Variants of a nanobody against a bacterial DUF2283 domain-containing protein

The target was a DUF2283 domain-containing protein from bacteria: MKFTYDPEADAAYFRLSKTRPQAAVEVREGVILHVTEHDKIVGIEILDAKSRLPIPALMKSPVADGAHSH

The starting nanobody, numbered sequentially along its chain, was: AVQLQASGGGFVQPGGSLRLSCAASGFTSGIKAMGWFRQAPGKEREFVSAIFGGIGFTYYADSVKGRFTISRDNSKNTVYLQMNSLRAEDTATYYCAASDLTTLFPIFFDYWGQGTQVTVSS

In silico complex, binder last:
């Protein structure tokens, strides 16, 4: 899993798969699921992210923390 | 294929206004986001504004909120960026872009127009 934050857009992206999304579904305003053909969730995009997520804590998370980082 | 044609750039004094236009042609029914990004020399490309399909929710970078307004014509094939109260830091090449996904992230924008130069200087 990778996390990306764009401070100009105030948008966060949780990449759950390397598979490129084929569609996006906004399940609530500013909460967007990126999906493949069979509704597999491959990413989550959060808009207005600073007010919704602990951005500083998320930015400290290592990209590869499942294998090594602890 | 989608082609994006951007226009409206130019030279303007600080405090002035410009209006950018971006016309999409081709497979426009599949577009879920259209927007503007900009790049100043020596800087990374940054998000400016976007409008989503459907209801037409709009989003703005903090640096342009209150000064820039994105809108769309009735055909939904042309988007506009009204830029008011322009400042020297707004000087950049402005790129129109489109995505088949509802997104603000440039990695998911597959269609890009030619840049149009905006220069704000005394």
């Amino acid at each position: 899993m990778k996390f990306t934050y764009d401070p100009e857009a105030d948008a966060a992206y949780f990449r759950l798969s390397k598979t490129r999304p084929q569609a996006a579904v906004e399940v609530r305003e500013g909460v967007i699921l990126h999906v493949t053909e069979h509704d597999k969730i491959v990413g989550i995009e959060i808009l207005d992210a600073k007010s919704r997520l602990p951005i500083p804590a998320l930015m400290k998370s290592p990209v590869a923390d499942g294998a090594h980082s602890h | 294929a989608v082609q994006l044609q951007a226009s409206g750039g130019g030279f303007v004094q600080p405090g002035g206004s410009l209006r950018l236009s971006c016309a999409a042609s081709g497979f426009t029914s599949g577009i879920k986001a259209m927007g503007w990004f900009r790049q100043a020399p020596g800087k990374e490309r940054e998000f400016v504004s976007a409008i989503f399909g459907g209801i037409g929710f709009t989003y703005y970078a903090d640096s342009v909120k209150g000064r820039f307004t994105i809108s769309r014509d009735n055909s939904k094939n042309t988007v506009y960026l009204q830029m008011n109260s322009l400042r020297a830091e707004d000087t950049a090449t402005y790129y129109c872009a489109a995505s088949d996904l509802t997104t603000l992230f440039p990695i998911f924008f597959d269609y890009w127009g030619q840049g149009t130069q905006v220069t704000v200087s005394s």

Everything said here about structures and binding comes from computed predictions, not from measurement.

1. Versus the starting design, which served as the first template, L101Y was predicted to bind far worse. In the binder's CDR3, L101 rested against target P21, A23 and A24, whereas the tyrosine variant could not be placed with confidence. Proline and alanine offer a compact nonpolar surface, which probably suited leucine better than a long, rigid ring.

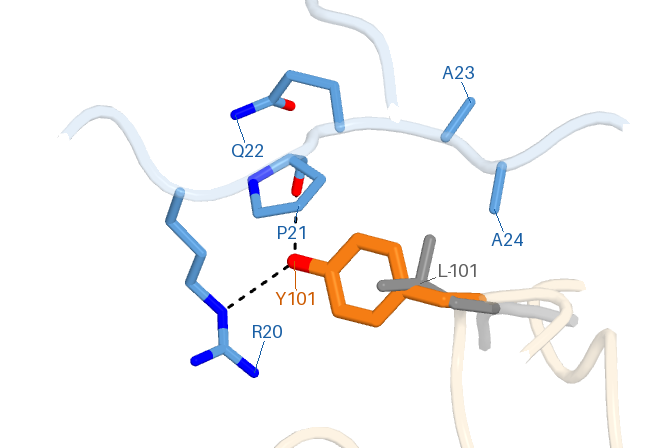
Binder mutation L101Y, with the old side chain in gray, the new one in orange and target residues R20 to A24 in blue. Dashes in these pictures mark polar contacts in a single prediction; some don't hold up in repeat predictions, and the text doesn't count them.

2. The computed binding call for L101R was a large loss. Leucine's fit against target P21, A23 and A24 gave way to an uncertain docking. Arginine would bring a charge to a patch with little to compensate it, and the nearby target R20 may have added repulsion.

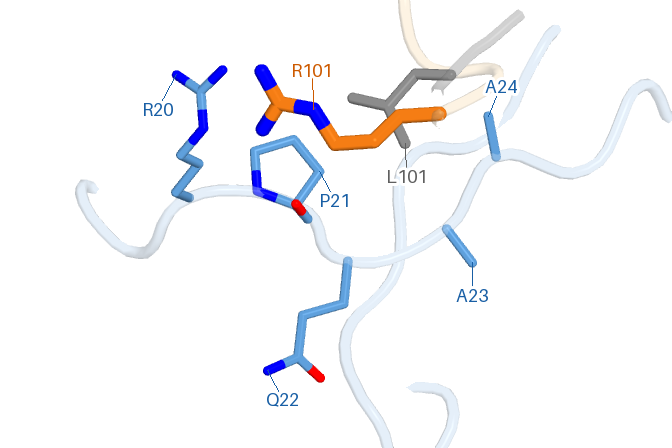
L101R superimposed on the template's pose, beside target R20, P21, Q22, A23 and A24.

3. Carrying F52I, the modelled complex appeared less stable than the template. F52, in the binder's CDR2, lay against target L47, and with isoleucine no reliable arrangement emerged. Both side chains are hydrophobic, so the reach or flat face of the ring was likely what mattered.

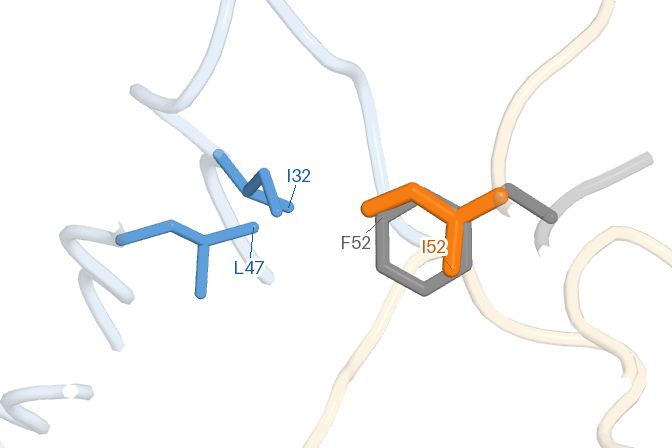
The F52I site, with target I32 and L47.

4. Against the template, F108Y was expected to bind worse. The CDR3 ring of F108 sat against target Y13, P21 and H34, but the variant's position on the target was uncertain. Tyrosine adds only a hydroxyl, which suggests that the site lacked either room or a hydrogen-bond partner for it.

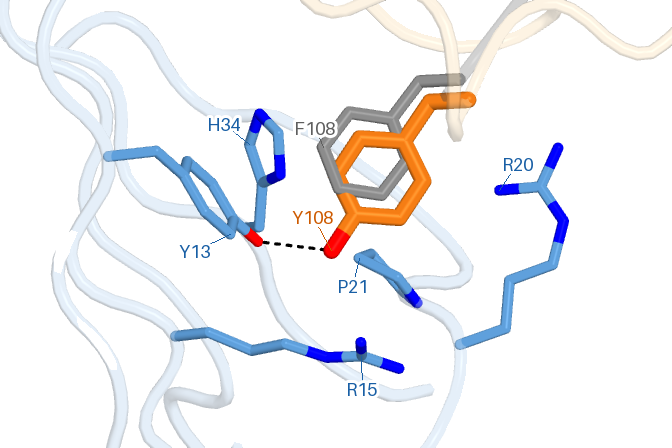
F108Y among target Y13, R15, R20, P21 and H34.

5. For F105R, the prediction was a large loss of binding. Binder F105 had a broad footprint, covering target T4, D6, A11, A12, Y13 and E45, and the arginine variant found no convincing placement. The acidic neighbours might seem to invite a positive charge, but the ring's fit against the strand surface apparently counted for more.

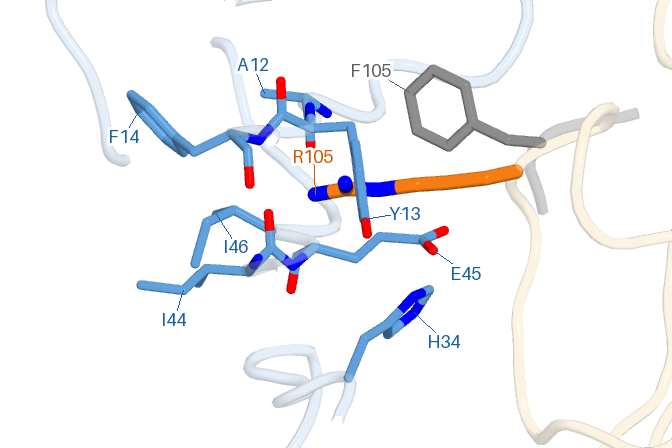
F105R overlaid on the template's pose, near target A12, Y13, F14, H34 and E45.

6. With F108D, the predicted complex looked far less stable than the template. The ring that had met target Y13, P21 and H34 was gone, and no dependable binding mode remained. Aspartate is short and costly to strip of water, which may explain why it fared worse than tyrosine, where the ring survived.

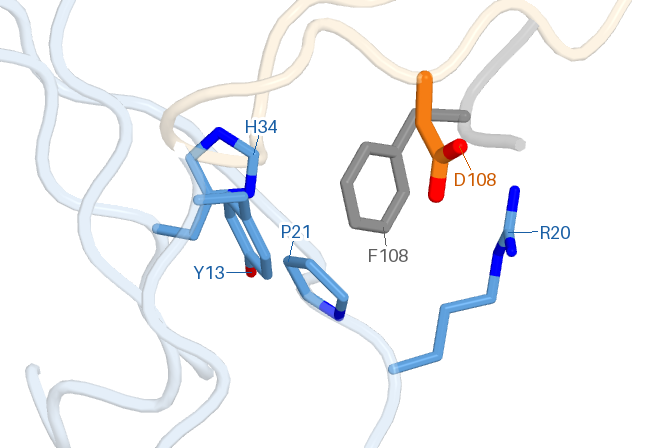
F108D set onto the template's pose, with target Y13, R20, P21 and H34.

7. Relative to the template, I107Q was predicted to bind better, and this variant became the new template. In CDR3, I107 had only grazed target R20, whereas Q107 made a backbone hydrogen bond with it. Elsewhere, binder F105 lost its contact with target T4. Since the new bond involved backbone, glutamine may have helped by letting the loop settle differently.

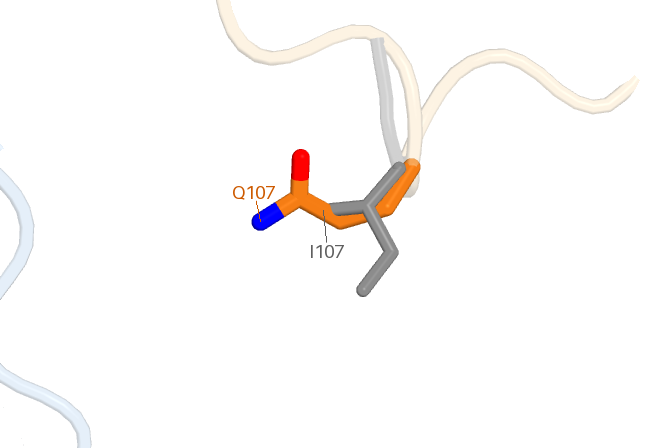
The I107Q site, with no target residue close enough to be drawn.

8. The computed call for F105R, now on the template carrying I107Q, was a large loss. Binder F105 had still covered target D6, A11, A12, Y13 and E45, and arginine again left the docking unresolved. The ring seemed just as necessary without its contact to target T4.

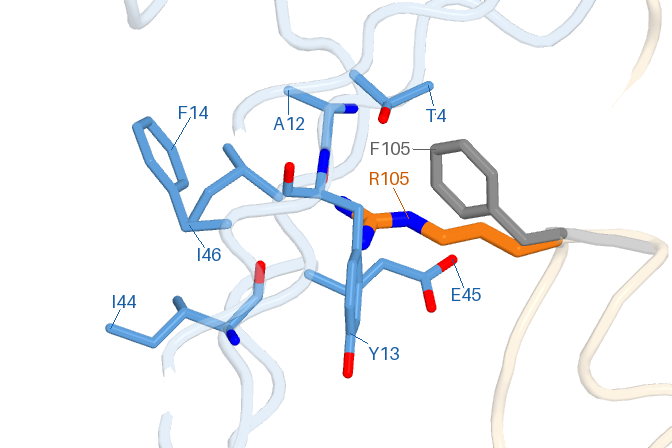
F105R superimposed on the I107Q template's pose, near target T4, A12, Y13, F14 and E45.

9. Carrying G54D, the modelled complex appeared about as stable as the template, and the mutation was not kept. Neither glycine nor aspartate at this CDR2 position made a lasting contact with the target. The added charge presumably stayed in solvent, where it changed little.

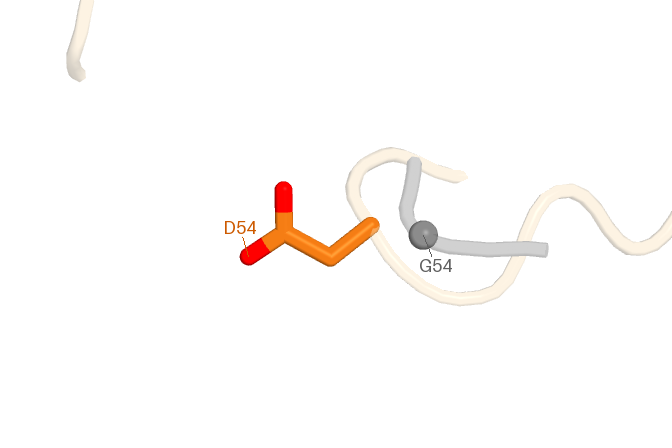
The G54D site, with no target residue near enough to show.

10. Versus the template, L104R was predicted to bind far worse. In CDR3, L104 nestled against target A9 and L47 and made a backbone hydrogen bond to target E45. The variant gave no trustworthy geometry. A long, charged side chain probably fitted this nonpolar spot poorly, and may have disturbed the backbone bond as well.

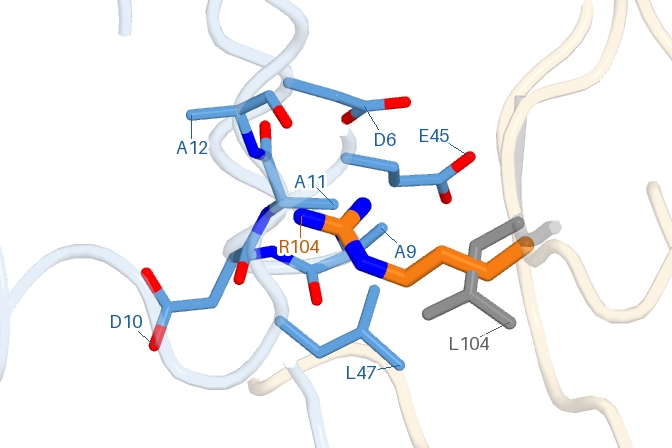
L104R overlaid on the template's pose, among target D6, A9, D10, A11, E45 and L47.

11. The binding prediction for L101W was a large loss. Where leucine had lain on target P21, A23 and A24, tryptophan left the complex poorly defined. Taken with the tyrosine result, this suggested that extra hydrophobic area was of no use here when it came as a bulky ring.

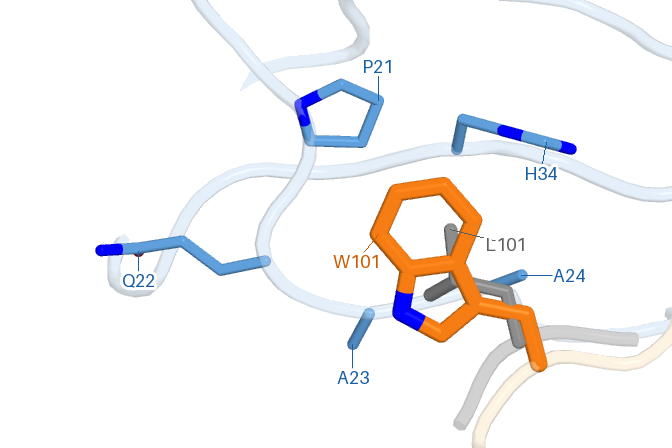
L101W beside target P21, Q22, A23, A24 and H34.

12. With L101M, the computed complex looked less stable than the template. Methionine kept leucine's contacts with target P21, A23 and A24 and also reached target H34, so the contacts alone did not explain the decline. A flexible chain may cost more to hold in place than branched leucine, while its similar size and nonpolar character could account for a milder loss than with the rings or arginine.

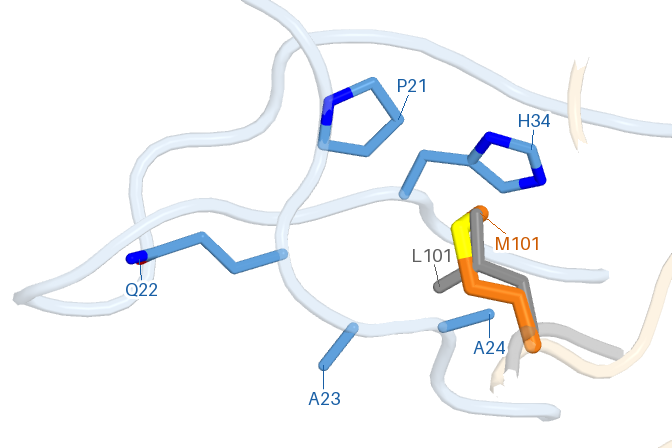
The L101M site, with target P21 to A24 and H34.

13. For F108E, the modelled effect on binding was a large loss. Phenylalanine's contacts with target Y13, P21 and H34 gave way to an unsettled placement. Glutamate's extra length over aspartate brought no rescue, consistent with a site that favored a nonpolar ring and tolerated a carboxylate poorly.

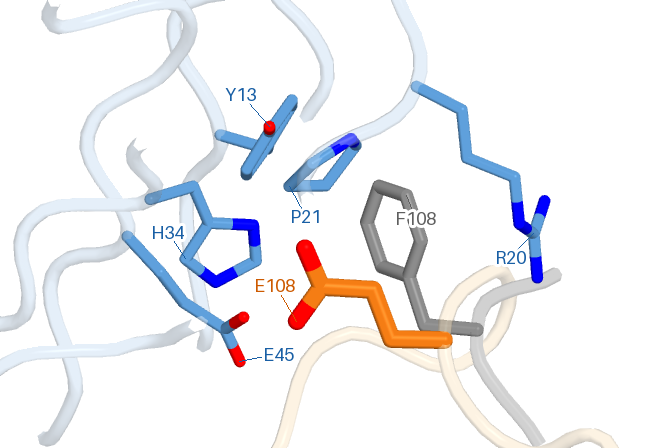
F108E set onto the template's pose, near target Y13, R20, P21, H34 and E45.

14. Carrying L104W, the predicted complex appeared far less stable than the template. Leucine had combined packing against target A9 and L47 with the backbone bond to target E45, but the tryptophan variant could not be docked reliably. As both a charged and an aromatic replacement had failed, limited space was a plausible common cause.

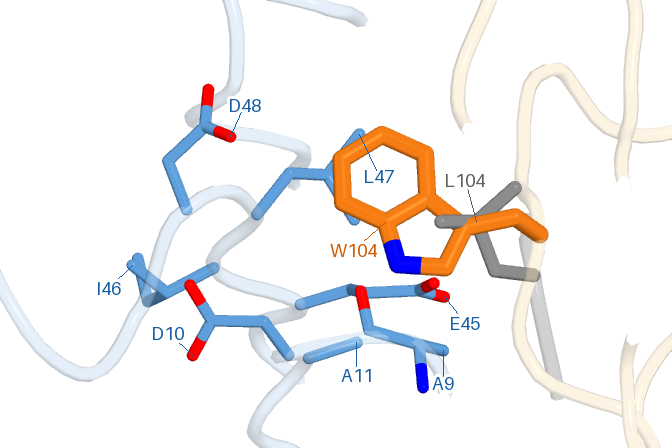
L104W superimposed on the template's pose, with target A9, A11, E45, L47 and D48.

15. Compared with the template, L101P was expected to bind far worse. No well-defined interface replaced the one in which leucine met target P21, A23 and A24. Proline is nonpolar, but it reaches less far and restricts the backbone, so it may have both given up the packing and bent CDR3.

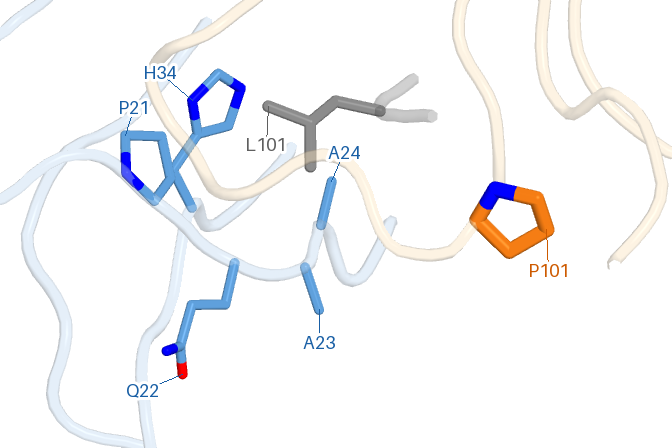
L101P overlaid on the template's pose, beside target P21 to A24 and H34.

16. The computed binding call for I55S was a gain, and the template became I55S+I107Q. In CDR2, I55 had no persistent contact with the target, and S55 only brushed target E26. So light a touch hardly explained the improvement. Possibly a small polar residue sat more comfortably than isoleucine at the acidic edge of the interface.

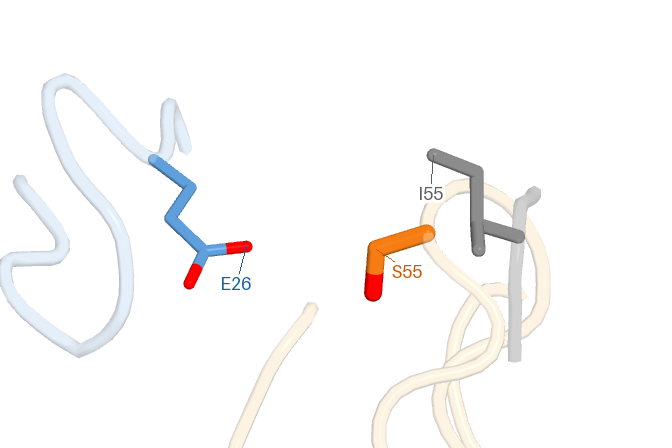
The I55S site, with target E26.

17. With F57K, the modelled complex appeared far more stable than the template, and the mutation was carried forward. In CDR2, F57 had leaned on target E29. Lysine preserved that packing and added a salt bridge to the same residue, although binder T102 lost its contact with target I32. The gain probably arose because lysine offers both a hydrocarbon stem to lie along glutamate and a positive tip to pair with it.

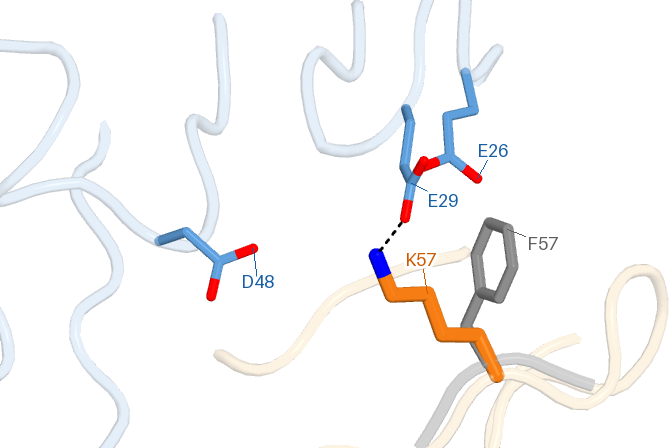
F57K with target E26, E29 and D48.

18. Versus the template, now I55S+F57K+I107Q, D100L was predicted to bind about equally well, and it was not retained. Neither residue at this CDR3 position held a consistent contact with the target. Exchanging a charge for a hydrophobic group apparently mattered little without a partner, even next door to the sensitive binder L101.

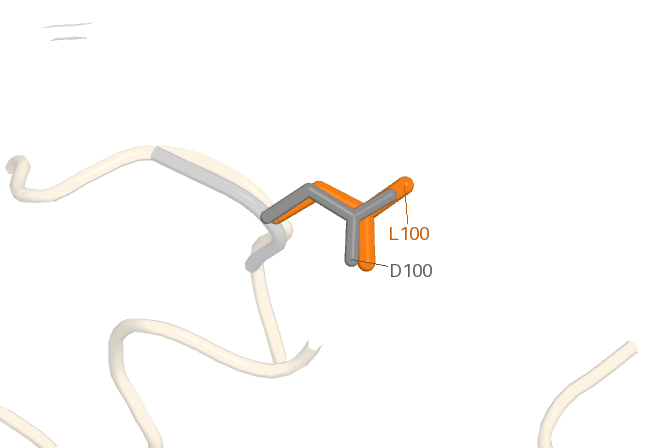
The D100L site, with no target residue within drawing range.

The best design overall was I55S+F57K+I107Q, which had a confidently modelled interface and was predicted to bind far better than the start: AVQLQASGGGFVQPGGSLRLSCAASGFTSGIKAMGWFRQAPGKEREFVSAIFGGSGKTYYADSVKGRFTISRDNSKNTVYLQMNSLRAEDTATYYCAASDLTTLFPQFFDYWGQGTQVTVSS

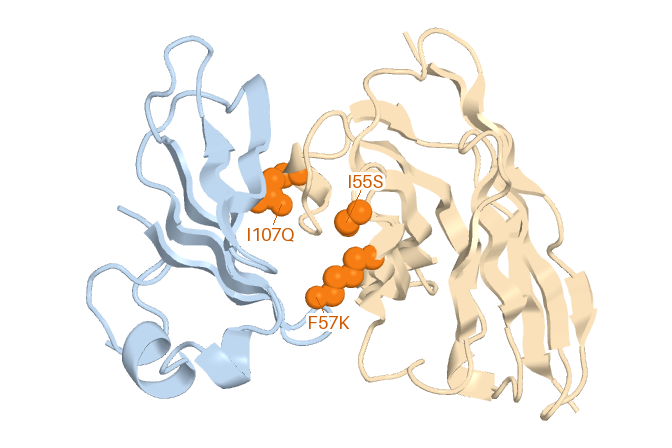
The whole final complex, with the target in pale blue, the binder in pale orange and the side chains of I55S+F57K+I107Q as orange spheres.

For this target, the predictions favored a closely fitted hydrophobic CDR3. That meant leucine at binder position 101 against target P21, A23 and A24, and leucine at 104 against target A9 and L47. It also meant phenylalanine at 105 across target D6, A11, A12, Y13 and E45, and phenylalanine at 108 against target Y13, P21 and H34. In CDR2, phenylalanine at 52 was preferred to isoleucine against target L47.

Around that core, the predictions favored polar side chains: above all lysine at binder position 57, opposite target E29, along with glutamine at 107 and serine at 55. The final model also had salt bridges from binder D110 to target R20 and from binder D62 to target K50. Binder T103 hydrogen-bonded to target E45, as binder D62 and S63 did to target E8, while binder F47, Y59 and A61 lay against target A9, L47 and E8, respectively. These supporting positions were never varied, so their weight was untested, as was the cost of binder E46 lying near the like-charged target E8.

The changes to avoid, by these predictions, were charges at binder positions 101, 104, 105 and 108, large rings in place of either leucine, and proline at 101. Even the conservative L101M and F108Y lost ground, while the mutations at 54 and 100, out of steady contact, made little difference. The favored design kept its nonpolar core intact and matched the target's polarity and charge at the rim.